User: The target is the small subunit of exodeoxyribonuclease 7 from Rhodocyclales, and the binder is an antibody Fv.
Target sequence: MARTASAPENFESAISELERIVREMESGELSLEHALERYQRGVGLLKFCQKTLSRAQERIRILEADTLQPLPSAGESSS
Starting design: VH: EVQLEQSGAELMKPGASVKISCKATGYRFISMNMEWIKQRPGHSLEWIGEIDTDDGDTYYNEKVKGKVTFTADASSNTAYMQLSSLTSEDSAVYYCARSLMVIDYWGQGTTLTVSS VL: DIELTQSPATLSVTPGDSVSLSCRASQSVGKSLHWYQQKSHESPRLLIKYISQLASGIPSRFSGSGSGTDFTLSINSVETEDFGVYFCQQGEKDPVTFGGGTKLDIK
What is the site like?

Model: It combines the target's N-terminal loop with a lysine- and arginine-rich helical face around K47, F48, K51 and R55. Nothing is measured in a lab: the structures and every effect come from computer prediction. Numbering is sequential along each chain. Binder residues carry VH or VL, and unlabelled residues are the target's.

User: What happens with VH M32Y in CDR-H1 and VL D94N in CDR-L3?

Model: This mutant is predicted to impair binding sharply. Originally, VH M32 rests against R55, while VL D94 forms a salt bridge with R3 and hydrogen-bonds to its backbone. The mutant has no reliable pose, so the lost charge and the bulkier ring are only suspects.

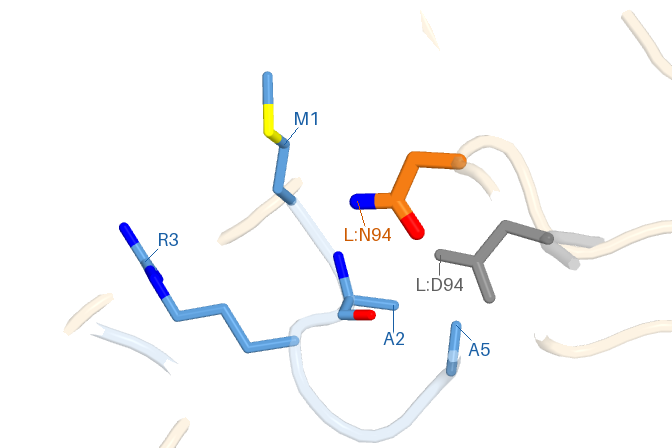
VL D94N is shown near M1, A2, R3 and A5, with the old side chain gray, the new one orange and target residues blue. Here and below, any dashes link polar atoms that lie close in one sampled model; the description keeps to bonds found in a majority of the models.

User: And VH S31K in CDR-H1 with VL V96L in CDR-L3?

Model: The pair is predicted to impair binding severely. VH S31 grazes K51, S54, R55 and E58, and VL V96 brushes R3. The mutant cannot be placed with confidence, but lysine may be unwelcome so near K51 and R55.

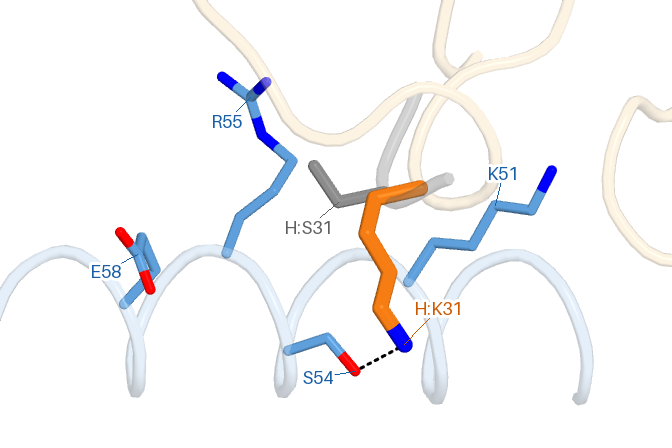
VH S31K is shown with K51, S54, R55 and E58.

User: What about VH D54Q in CDR-H2 with VL Q53K in CDR-L2?

Model: Together they are predicted to impair binding. VL K53 turns a hydrogen bond with E9 into a salt bridge, and VH 54 only skims K51 either way. Those contacts do not explain the decline, though removing an acid near a basic surface might.

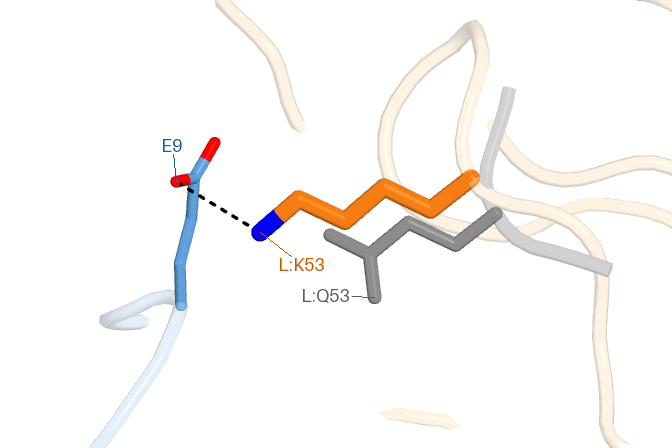
VL Q53K is shown beside E9.

User: How does VH D54N fare with VH D104E in CDR-H3?

Model: It too is predicted to impair binding. VH D54 lies at the edge of K51, and VH D104 has no lasting target contact. With no trustworthy pose for the mutant, the cause is unclear.

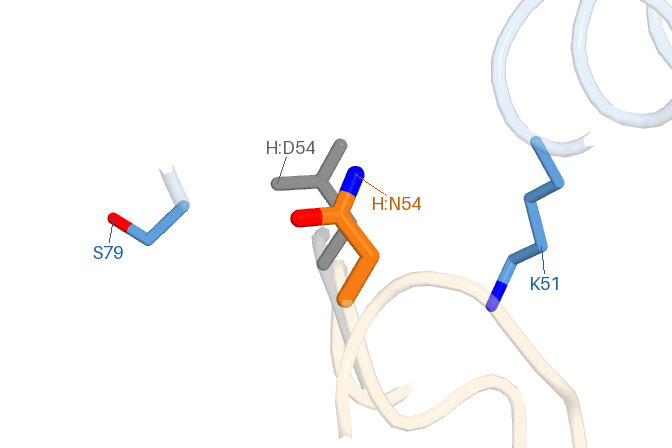
VH D54N is shown with K51 and S79.

User: Suppose VH S31W is paired with VL K31N in CDR-L1?

Model: That is predicted to impair binding heavily. Tryptophan may crowd the helix that VH S31 lightly touches, and asparagine cannot keep VL K31's salt bridge with E9. Both are inferences, since the mutant's placement is uncertain.

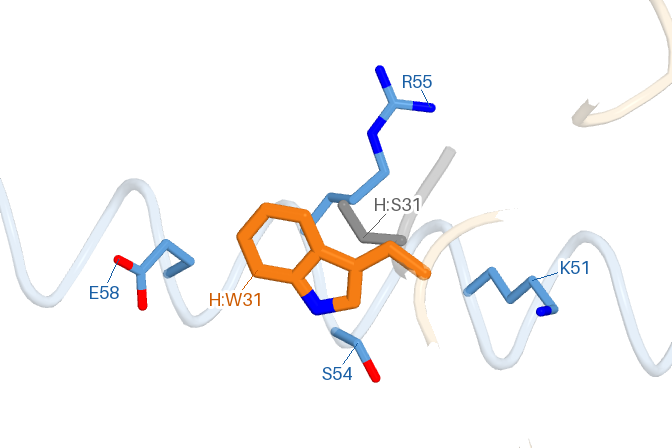
VH S31W is shown with K51, S54, R55 and E58.

User: What about VH S31D with VL Y50T in CDR-L2?

Model: This mutant is predicted to improve binding and becomes the working design. Where serine made glancing contact, VH D31 hydrogen-bonds to S54 and nestles against S54 and R55. A small acid plausibly suits this basic patch. VL T50 gives up tyrosine's contact with E9 and its hydrogen bond to the P8 backbone, and VL E92 stops leaning on S6. Neither substitution can be credited alone.

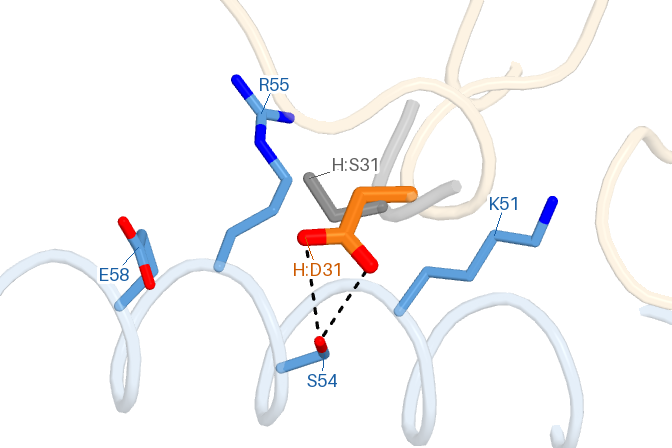
VH S31D is shown with K51, S54, R55 and E58.

User: On that design, what do VH D54T and VL S32G in CDR-L1 do?

Model: They are predicted to impair binding. VH T54 gains a hydrogen bond to K51, and salt bridges form from VH R28 to E58 and VL K93 to E37. However, glycine loses VL S32's hydrogen bond and close fit with S6, VH D31 loses its bond to S54, and VH M32 leaves R55. The losses seem to outweigh the gains.

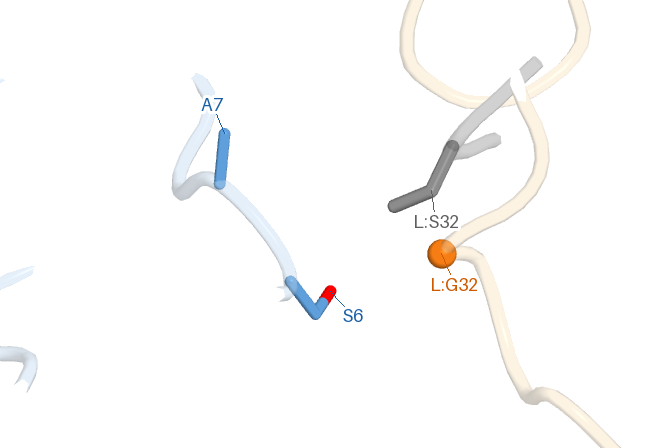
VL S32G is shown with S6 and A7.

User: And VH D31N with VH D52P in CDR-H2?

Model: The combination is predicted to impair binding greatly. In the working design, VH D31 engages S54 and R55, and VH D52 forms salt bridges with K47 and K51. No dependable pose emerges for the mutant, but it removes acids facing the basic helix, and proline could distort the loop.

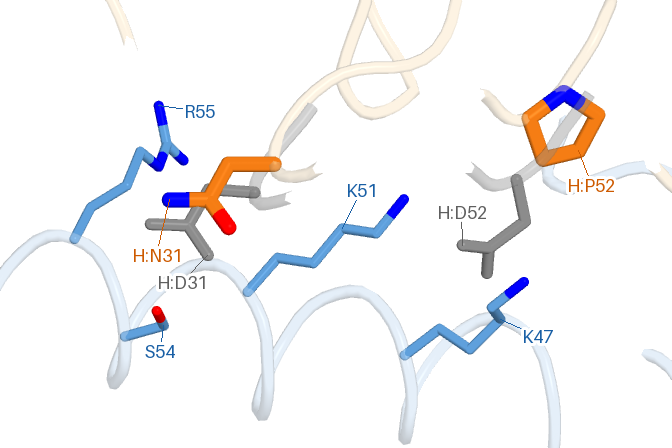
VH D31N and VH D52P are shown with K47, K51, S54 and R55.

User: What about VL G91F and VL E92D, both in CDR-L3?

Model: These are predicted to improve binding, and both enter the working design. VL G91 hardly reached A5 and S6, whereas VL F91 sits against A5 and makes a backbone-to-backbone hydrogen bond with S6. VL D92 replaces glutamate's hydrogen bond to S6 with backbone pairing to A5 and S6. Although VH M101 loses contact with P8, the pair appears to hold the target's loop by its main chain, a sensible grip on such small residues.

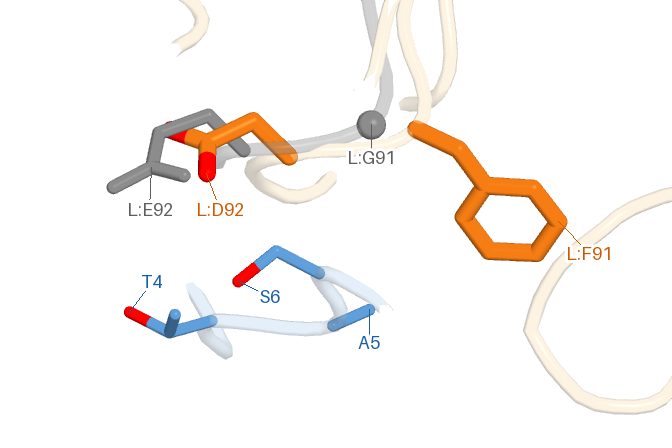
VL G91F and VL E92D are shown with T4, A5 and S6.

User: How about VH M101L in CDR-H3 with VL K93D in CDR-L3?

Model: This is predicted to impair binding substantially. Leucine keeps methionine's contacts with A7 and F48 but trades G44 for P8. VL D93 loses lysine's hydrogen bond to T4, and VL F91 and VL D92 let go of A5. New contacts, including a salt bridge from VL K31 to E9, apparently cannot offset the loosened loop.

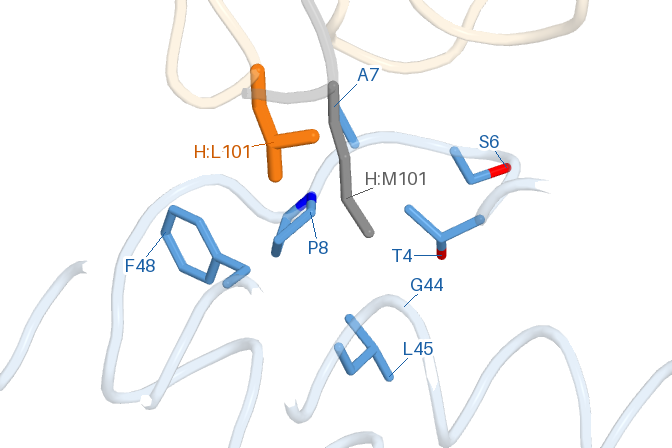
VH M101L is shown with A7, P8, G44 and F48 among its neighbours.

User: What if VH N33D in CDR-H1 comes with VL T50Y?

Model: The mutant is predicted to impair binding by a wide margin. VH D33 converts a hydrogen bond with K51 into a salt bridge, and the restored tyrosine reaches E9, which threonine did not. But VH I30 loses its backbone hydrogen bond to K51, VH M101 moves from G44 to P8, and VL S32 slips off S6. Added charge pairing may not repay a disturbed fit.

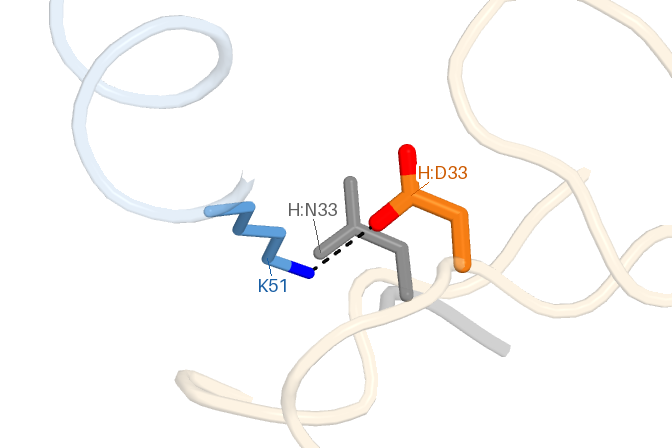
VH N33D is shown beside K51.

User: And VH R98E in CDR-H3 with VL K93G?

Model: They are predicted to impair binding markedly. VH E98 removes arginine's like-charge approach to R55 but finds no stable partner. VL G93 loses the hydrogen bond to T4, and CDR-L3 loses its hold on A5 and its backbone pairing with R3. That unravelling is the likelier cause.

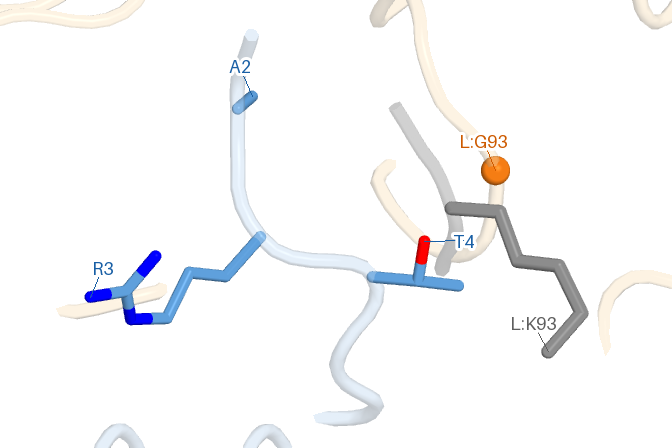
VL K93G is shown with A2, R3 and T4.

User: What does VH D31L do alongside VL K93S?

Model: This pair is predicted to impair binding strongly. Leucine lies against S54 and R55 but cannot make aspartate's hydrogen bond to S54, and VL S93 loses T4. The pose shifts, with VH R28 also losing its bond to S54 and VL S32 leaving S6. Either substitution could be responsible.

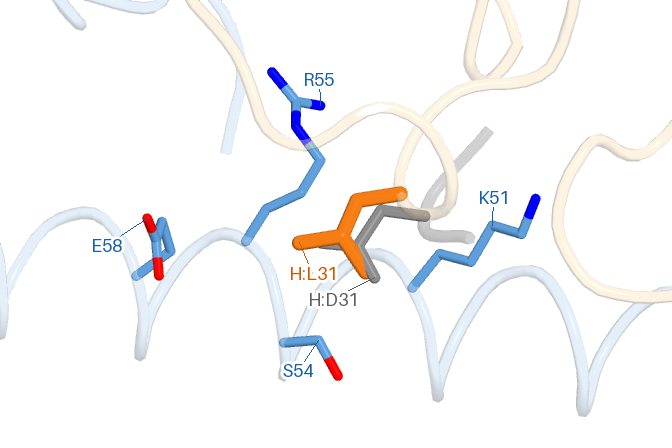
VH D31L is shown with K51, S54, R55 and E58.

User: How about VH M101F with VL D92Q?

Model: The substitutions are predicted to impair binding considerably. Phenylalanine keeps A7 and F48 and adds A5 and P8, but loses G44. VL Q92 only brushes A5 and S6, where aspartate paired with their backbone, and VL D94 loses backbone pairing with R3. The extra nonpolar contact seems a poor exchange.

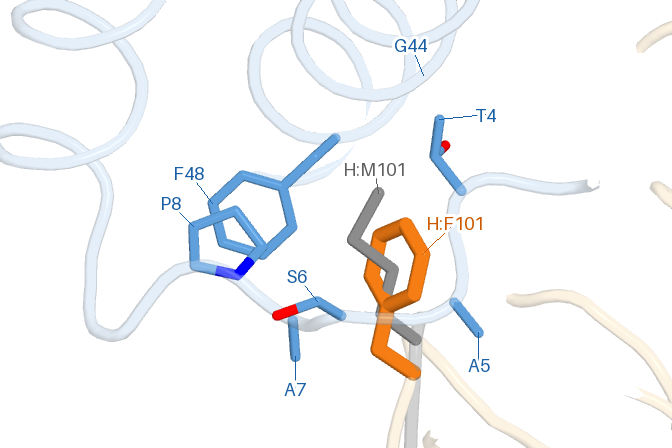
VH M101F is shown with A5, A7, P8, G44 and F48 among its neighbours.

User: And VH N33G with VH Y59F in CDR-H2?

Model: This mutant is predicted to impair binding steeply. Glycine drops the hydrogen bond to K51, while phenylalanine lies against R3 as tyrosine did. VH R28 gains a salt bridge with E58, but VH D57 loses its own with K47, and contacts with A5 and S6 weaken. A looser hold on the lysines may contribute.

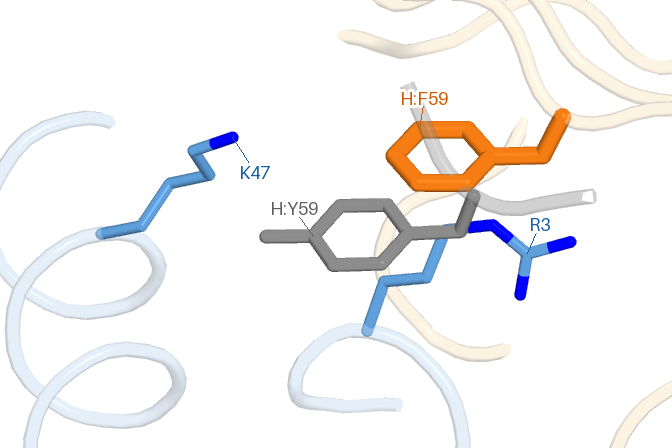
VH Y59F is shown with R3 and K47.

User: What about VH D54S with VL S32Y?

Model: They are predicted to impair binding badly. VH 54 still just grazes K51. VL Y32 trades serine's contact with S6 for A7 and P8, hydrogen-bonding to the A7 backbone. Meanwhile, VH M101 leaves G44, and CDR-L3 loses backbone pairing with R3 and A5, suggesting that the ring displaces the target's loop.

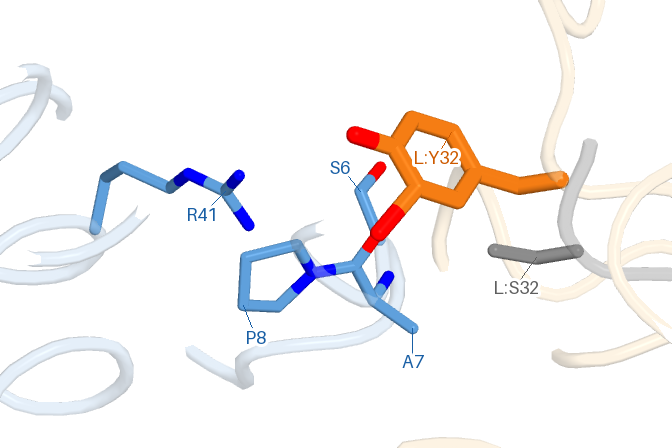
VL S32Y is shown with S6, A7, P8 and R41.

User: Which design comes out best overall?

Model: It is the working design carrying VH S31D with VL Y50T, G91F and E92D. It is predicted to improve binding greatly over the start, with moderate confidence in the modelled interface.
Final design: VH: EVQLEQSGAELMKPGASVKISCKATGYRFIDMNMEWIKQRPGHSLEWIGEIDTDDGDTYYNEKVKGKVTFTADASSNTAYMQLSSLTSEDSAVYYCARSLMVIDYWGQGTTLTVSS VL: DIELTQSPATLSVTPGDSVSLSCRASQSVGKSLHWYQQKSHESPRLLIKTISQLASGIPSRFSGSGSGTDFTLSINSVETEDFGVYFCQQFDKDPVTFGGGTKLDIK

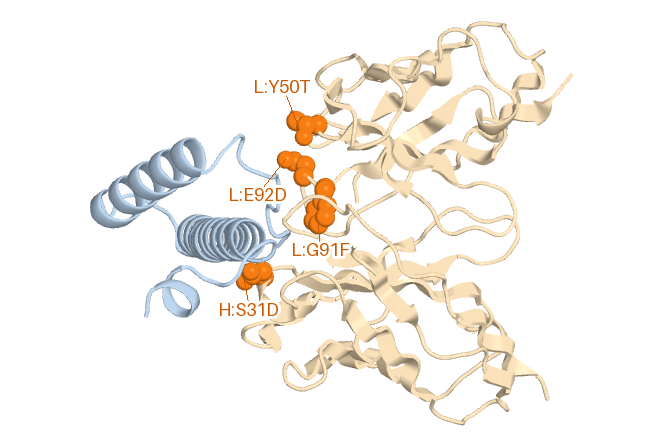
The final complex is shown with the target pale blue, the binder pale orange and the side chains that differ from the start as orange spheres.

User: So what does this target want from a binder?

Model: On the helix, the predictions favor small acidic and polar side chains. VH D52, D55 and D57 meet K47, with VH D52 and N33 also holding K51, while VH D31 engages S54 and R55. Nonpolar VH L100 and M101 cover F48, with the flexible methionine also reaching A7 and G44.

On the N-terminal loop, they favor backbone pairing through CDR-L3: aromatic VL F91 against A5, short VL D92 beside A5 and S6, and VL K93 bonding to T4. Acidic VL D94 and VH E50 meet R3, and small VL S32 fits against S6. Contact from VL 50 appears dispensable.

The predictions disfavor mutants with a bulky or basic residue at VH 31, or with replacements for VH N33, D54 or M101, or VL S32 or K93. Because every substitution comes with a partner, these cautions about single positions are inferences. More broadly, avoid gaining a salt bridge or a larger contact at the expense of the existing hold on the helix and the loop's backbone.